Designing a nanobody against a Streptomyces recombinase family protein

The target is a recombinase family protein from Streptomyces, possibly a single domain of it: MTEQVHGYMRAYPGTPDDEIEADQERMRAWAVGRGWELVEVHEETAEGSLAALDELVEALGRTGARSVLVPSFQHLGTNLVLQAHLVDHLLWTRGAEVHSVGAPR

The starting nanobody, numbered sequentially along its chain, is: QVQLVESGGGSAQPGGSLRLSCAVSGSELLFFSDGWFRQAPGKQRELVARIKDYDYTTNYADSVKGRFTISRDNGWNTVYLQSNSLKPEDSAVYYCNVLVVAIVDDEVVQYWGQGTQVTVSS

This is the structural model for those sequences.
Amino acid sequence: MTEQVHGYMRAYPGTPDDEIEADQERMRAWAVGRGWELVEVHEETAEGSLAALDELVEALGRTGARSVLVPSFQHLGTNLVLQAHLVDHLLWTRGAEVHSVGAPR
Amino acid sequence: QVQLVESGGGSAQPGGSLRLSCAVSGSELLFFSDGWFRQAPGKQRELVARIKDYDYTTNYADSVKGRFTISRDNGWNTVYLQSNSLKPEDSAVYYCNVLVVAIVDDEVVQYWGQGTQVTVSS
């Protein structure tokens, strides 16, 4: 059985369409490379909104997926403490590990 | 580099106790949270217990509340799970998970242990 995963990214107004498409494709390619199925990508479309994060949390509960892909950890927040809080939250509330598909370091 | 070493697993009788340990080695780490997951054959990995490094808040799965206690020794970078009143349903591979901020690399990192088997006879 193919492991199912979700994506999460920010796609605020003003972001070039090709940048959004590149992030989506990077997550898809990363999932394919591991034999995983990227079933849904949740996109924040308004600055300051957490609506897509809430949708992600609900979807993880529904699907039981154990992995979330992001283009980079900066999509979770602009500082390391916020990023750590969200990574911790997803793991301990849904059992879902977050993977950054961008540059590793 | 970071290394997690889990120990303390093994066999127990119903009502018995085991103390699991997860020792973390590495330098320039800011620990954010530590905890334990477990996975029984044919089941999904599940949360057992978590402790946050910055305020020592703990969380437990309902199935282990009152029986298991998580604690941390900052001097040895070791997190413990004291598992009392063990039941056959507690049989699983237990995994340590550590969330850190790697100061040198300026990034958030999770580490998983290799797993340690706990078997409670039926």

All structures and changes in binding described here are computed, not measured.

Q: In round 1, what does F32I+Y54N+L99P+D105T do to the starting design?

A: Predicted affinity decreases, and the variant cannot be placed reliably. In the starting binder, F32 (CDR1) lies against the target's helical A84, H85 and D88, Y54 (CDR2) against H85, and L99 (CDR3) against A84 and D88. D105 has no lasting contact. Losing both rings or constraining the backbone with proline could be responsible.

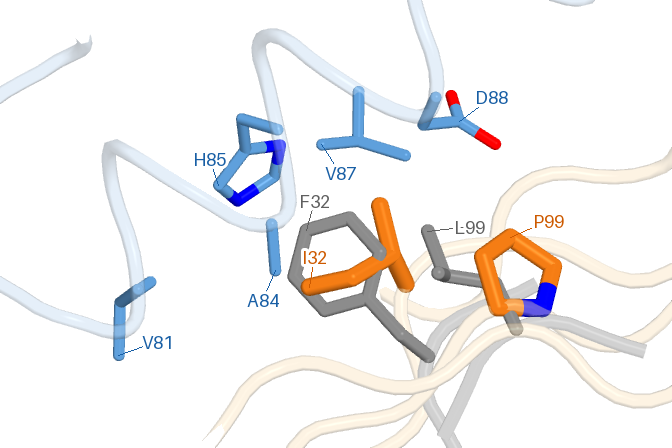
F32I and L99P near target A84, H85 and D88, with old side chains gray, new ones orange and target residues blue. In every panel, a dashed line is a polar contact in that particular model; the text counts only contacts that most of the models share.

Q: How does G35Q+Y54P+L99R+E107G fare in round 2?

A: Predicted binding is much weaker, with no dependable pose. The binder's G35 only grazed target W92, and its E107 grazed target L80 and P104. Glutamine may crowd the first spot, while arginine brings charge where L99 supplied nonpolar packing.

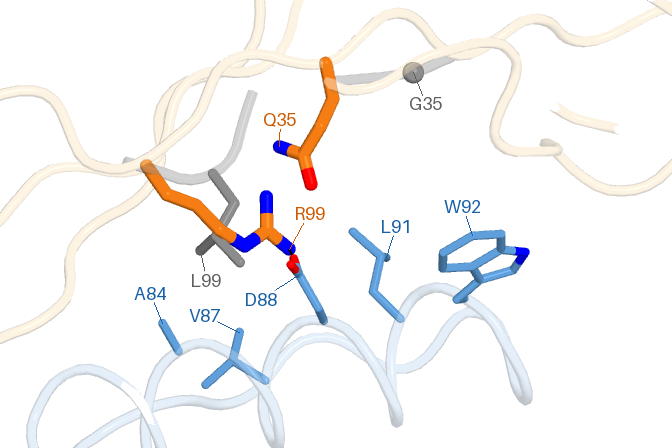
L99R and G35Q with target A84, D88 and W92.

Q: What happens with S33T+G35A in round 3?

A: It underperforms in silico. The binder's T33 keeps serine's hydrogen bond to target D88 and adds packing there, but A35 loses glycine's light touch on target W92. That tryptophan trades the binder's F37 for N59, suggesting that an added methyl shifts the fit.

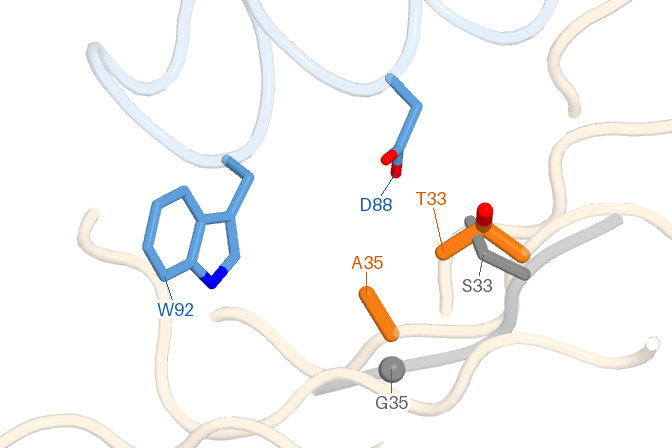
S33T and G35A with target D88 and W92.

Q: Round 4 tries F32N+R50W+V108W+Q110W. What follows?

A: Predicted affinity drops sharply, and the pose is uncertain. The binder gives up the F32 ring and the salt bridge from R50 (CDR2) to target D88. In CDR3, V108 lay against target F73, Q83 and A84, and Q110 against V87, places where tryptophan may be too bulky.

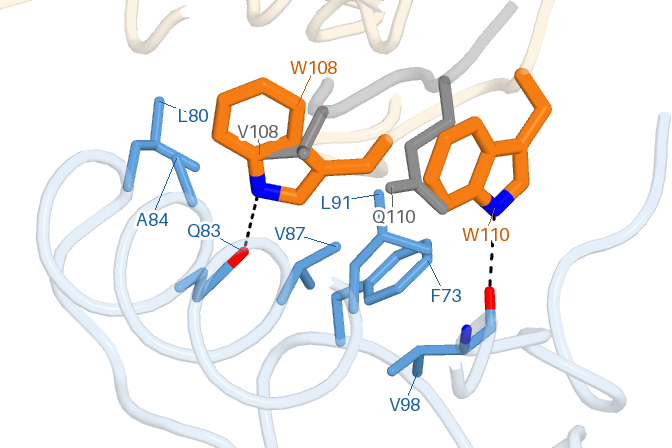
V108W and Q110W with target F73, Q83, A84 and V87.

Q: What does V108I+Q110N do in round 5?

A: It outperforms the starting design in silico and becomes the current lead. The binder's I108 keeps valine's partners and also reaches target L80 and V87, while the shorter N110 only brushes V87, L91 and E97. Elsewhere, the binder's Y54 gains a hydrogen bond to target H85, and L99 loses target A84. Fuller coverage of a largely nonpolar patch is a plausible cause.

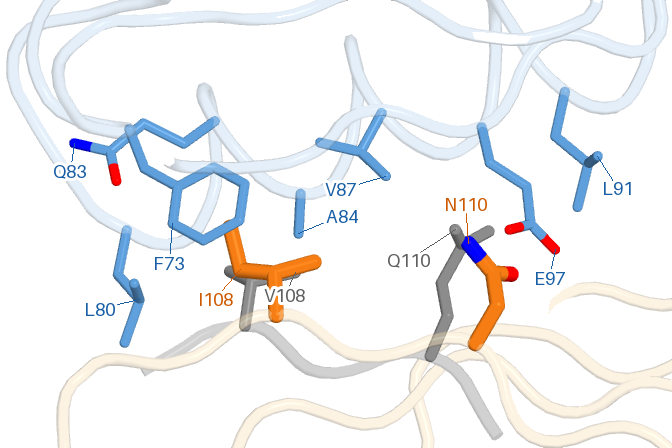
V108I and Q110N with target F73, L80, V87 and L91.

Q: How does F32W+S33D+V101A+D105G compare in round 6?

A: Predicted binding is far weaker than the current lead's, and no clear pose emerges. The binder's S33 hydrogen bonded to target D88, which an aspartate would probably repel. Alanine also shortens the binder's V101, which rested on target L80, and tryptophan may overfill position 32.

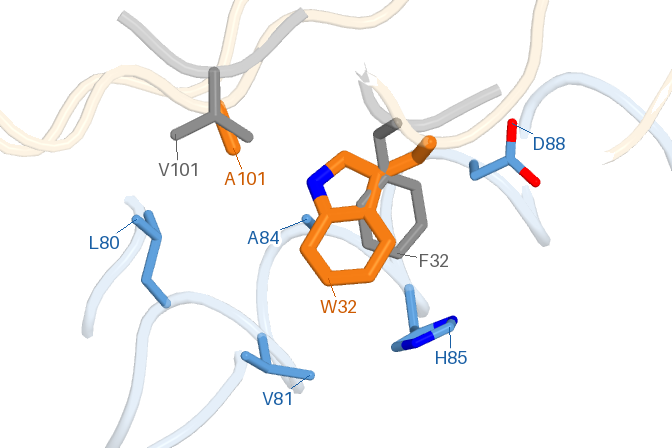
F32W and V101A with target L80, A84, H85 and D88.

Q: What comes of N97D+V101T+E107K in round 7?

A: Predicted affinity decreases. The binder's position 97 still skims target L91, T101 still rests on target L80, and K107 grazes L80 where glutamate grazed F73 and P104. These similar contacts explain little, though a hydroxyl beside leucine or the altered charges could be costly.

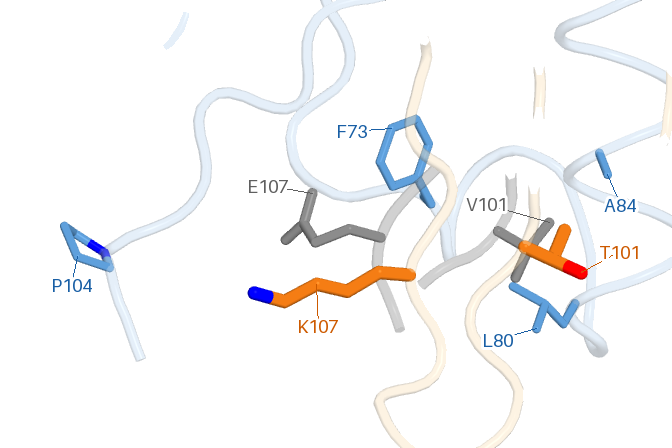
V101T and E107K with target F73, L80 and P104.

Q: Round 8 tests S33T+D34A. What is the result?

A: Predicted binding is essentially unchanged, so the current lead stays. The binder's T33 again hydrogen bonds to target D88 and presses against it, while position 34 has no lasting contact either way. Threonine seems tolerated, which points to G35A as the likelier problem in round 3.

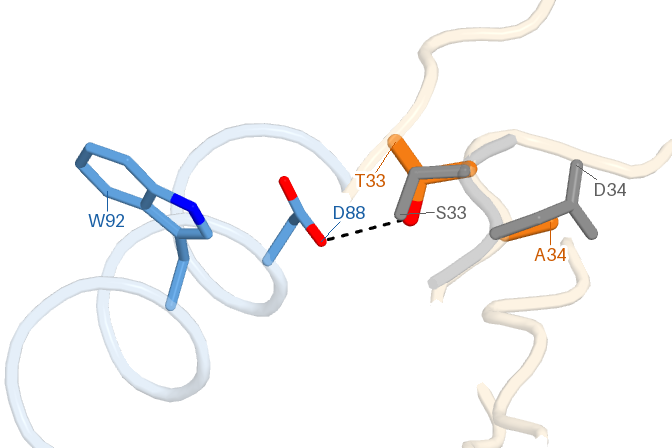
S33T and D34A with target D88 and W92.

Q: What does F32Y+V101I+E107A do in round 9?

A: Predicted affinity increases, making this the current lead. The binder's Y32 keeps phenylalanine's packing and adds a hydrogen bond to target H85, which the binder's Y54 stops touching. I101 extends from target L80 to A84, and A107 remains marginal. The added hydroxyl and larger nonpolar side chain may both help, but neither is tested alone.

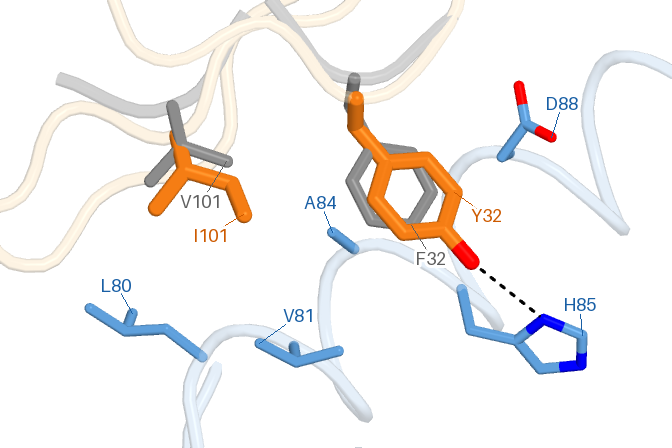
F32Y and V101I with target L80, A84 and H85.

Q: How does R50H+N97W fare in round 10?

A: It performs about the same in silico and is not kept. The binder's H50 replaces the salt bridge to target D88 with a hydrogen bond and still lies against W92. Binder W97 settles on target L91 as binder W112 leaves it, and the framework's Q44 meets target R66. A neutral hydrogen bond may suffice at position 50, unless the new packing masks a loss.

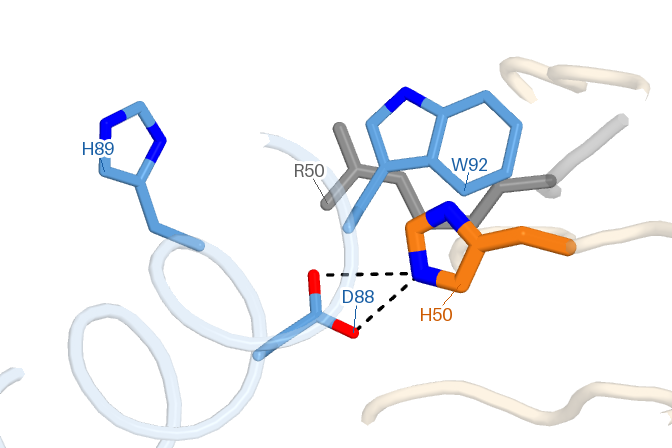
R50H with target D88, H89 and W92.

Q: What happens with Y32V+I108D in round 11?

A: Predicted binding is much weaker, with no trustworthy placement. Valine removes the binder's ring and its hydrogen bond to target H85. Aspartate puts a charge where isoleucine covered target F73, A84 and V87, probably a poor match for those nonpolar groups.

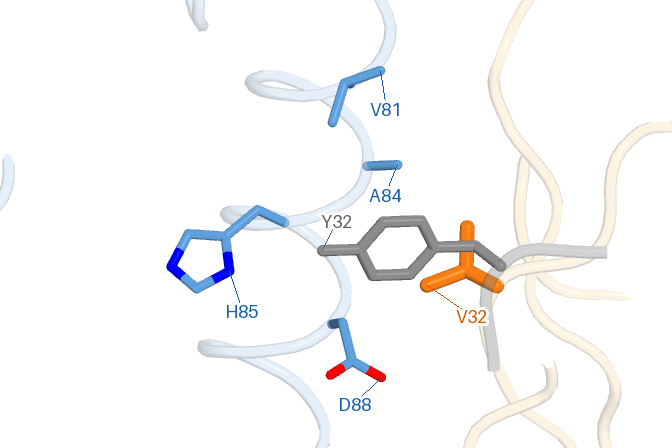
Y32V with target A84, H85 and D88.

Q: Round 12 brings S33R+N59Y+I101R. How does it do?

A: It underperforms badly in silico, and the pose is unresolved. The binder's S33 bonded to target D88, N59 lay against target W92, and I101 against target L80 and A84. Each replacement is larger, so crowding is plausible, as is a penalty for charge beside L80.

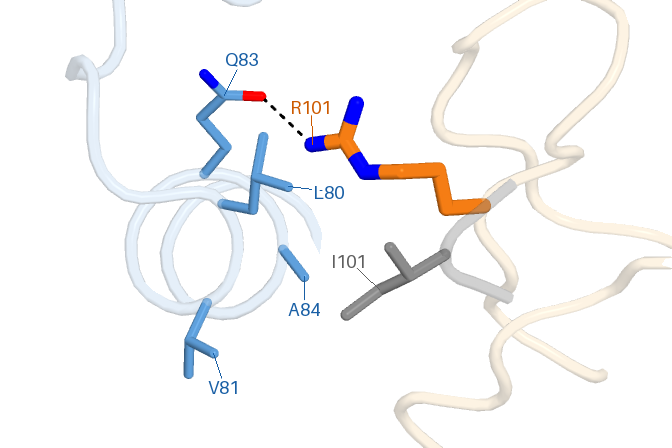
I101R with target L80, V81 and A84.

Q: What does L30I+K52L+D106M+N110L do in round 13?

A: Predicted binding is stronger, and all these changes enter the current lead. The binder's M106 rests on target L80, which aspartate only grazed. L110 sits against target L91 and the strand residue E97, firming up asparagine's faint contacts, while binder W112 leaves L91. Binder I30 has no lasting contact, and L52 just brushes target D88. Added nonpolar packing may explain the gain.

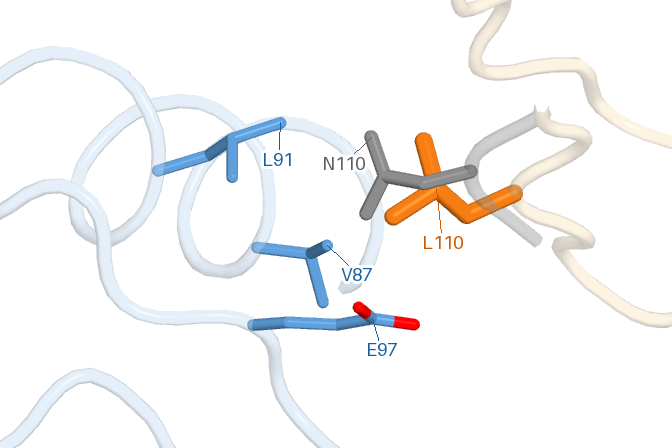
N110L with target V87, L91 and E97.

Q: What follows from I103P+M106D in round 14?

A: Predicted affinity holds roughly level, and the current lead stays. The binder's position 106 returns to skimming target L80 and Q74, while P103 gains a faint touch on L80. Methionine may therefore have contributed little in round 13, unless proline compensates here.

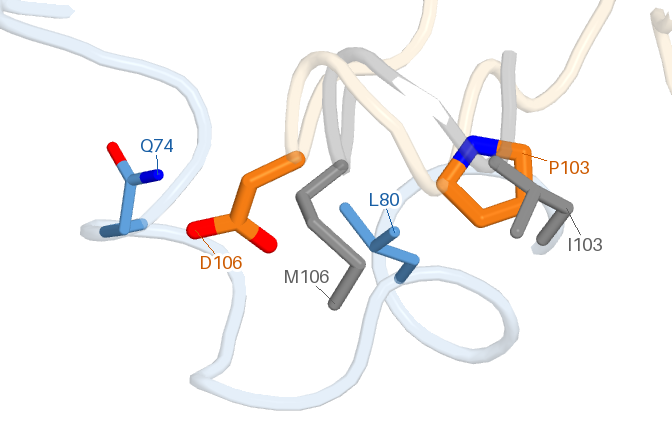
M106D and I103P with target Q74 and L80.

Q: How does R50Y+L99K compare in round 15?

A: Predicted affinity falls steeply, leaving no reliable pose. The binder loses R50's salt bridge to target D88, and lysine replaces a leucine lying against target A84, V87 and D88. As in round 2, positive charge at position 99 seems ill suited despite the nearby aspartate.

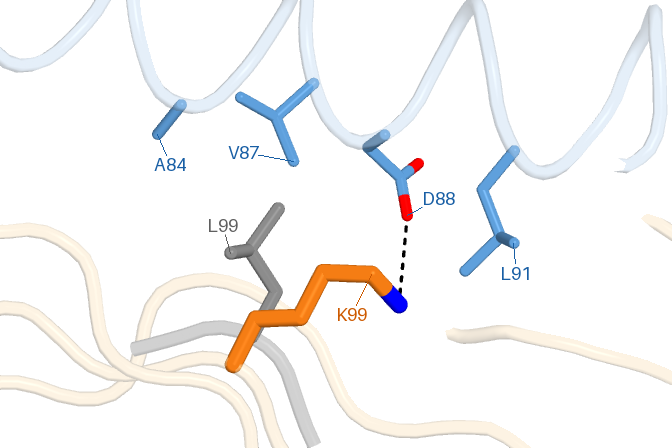
L99K with target A84, V87 and D88.

Q: What does Y32K+R50L do in round 16?

A: It greatly underperforms the current lead in silico, and its placement is unclear. Lysine removes the binder's ring from target A84, H85 and D88, while leucine can offer D88 neither a salt bridge nor histidine's hydrogen bond. Either loss could be responsible.

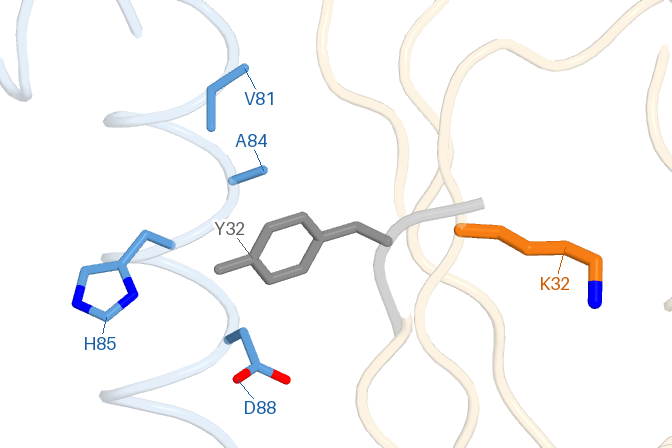
Y32K, laid onto the earlier design's pose, with target A84, H85 and D88.

Q: How does Y32I+L52G+L110F fare in round 17?

A: Predicted binding is far weaker. The binder's I32 keeps target A84 and D88 but loses H85 entirely, and G52 no longer brushes D88. F110 adds target V87 to leucine's partners, yet binder L99 loses target A84 and binder I101 loses target V81. The missing ring and loosened packing probably outweigh that addition.

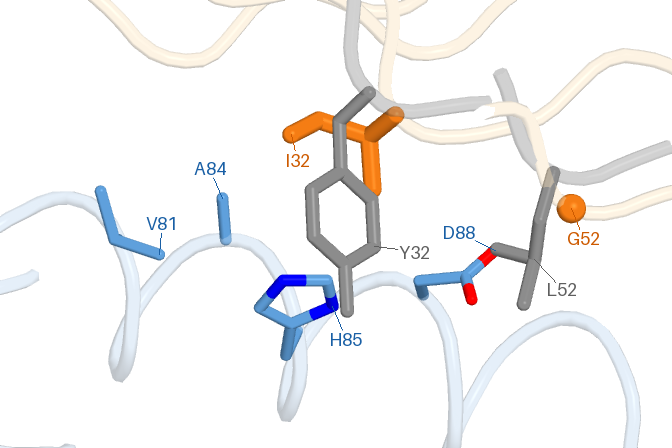
Y32I and L52G with target A84, H85 and D88.

The best design overall comes from round 13 and carries L30I+F32Y+K52L+V101I+D106M+E107A+V108I+Q110L relative to the start. Its predicted binding is far stronger than the starting design's, with moderate confidence in the modelled interface.

Its sequence is: QVQLVESGGGSAQPGGSLRLSCAVSGSELIFYSDGWFRQAPGKQRELVARILDYDYTTNYADSVKGRFTISRDNGWNTVYLQSNSLKPEDSAVYYCNVLVIAIVDMAIVLYWGQGTQVTVSS

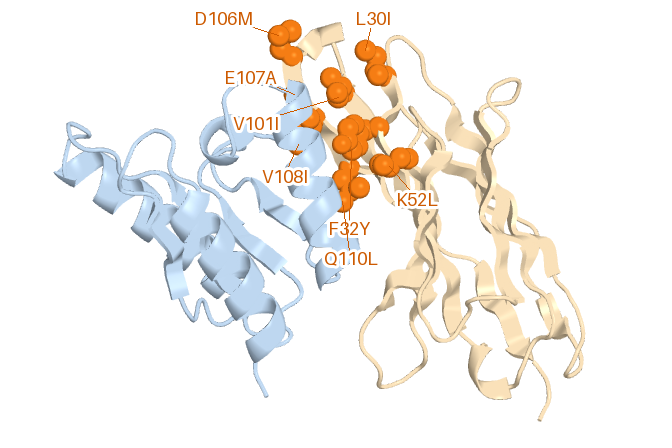
The final complex, with the target pale blue, the binder pale orange and side chains that differ from the start as orange spheres.

The predictions favor covering the target's helical surface around F73, L80, V81, A84, V87 and L91 with medium-sized nonpolar side chains, supplied by the binder's L99, I101, I108 and L110. At binder position 32 they favor phenylalanine or tyrosine, with tyrosine also hydrogen bonding to target H85. Target D88 appears to want hydrogen bond donors: serine or threonine at binder position 33, and arginine or histidine at 50. The binder's L47, R50 and N59 cover target W92, its F37 meets target L91, and its W112 bonds to target E97.

The predictions argue against charge at binder positions 33, 99, 101 and 108, against nonaromatic residues or tryptophan at 32, and against replacing G35. Large rings at 108 or 110, and leucine, tyrosine or tryptophan at 50, also appear only in variants with weaker predicted binding. Because every round combines changes, these preferences remain inferences.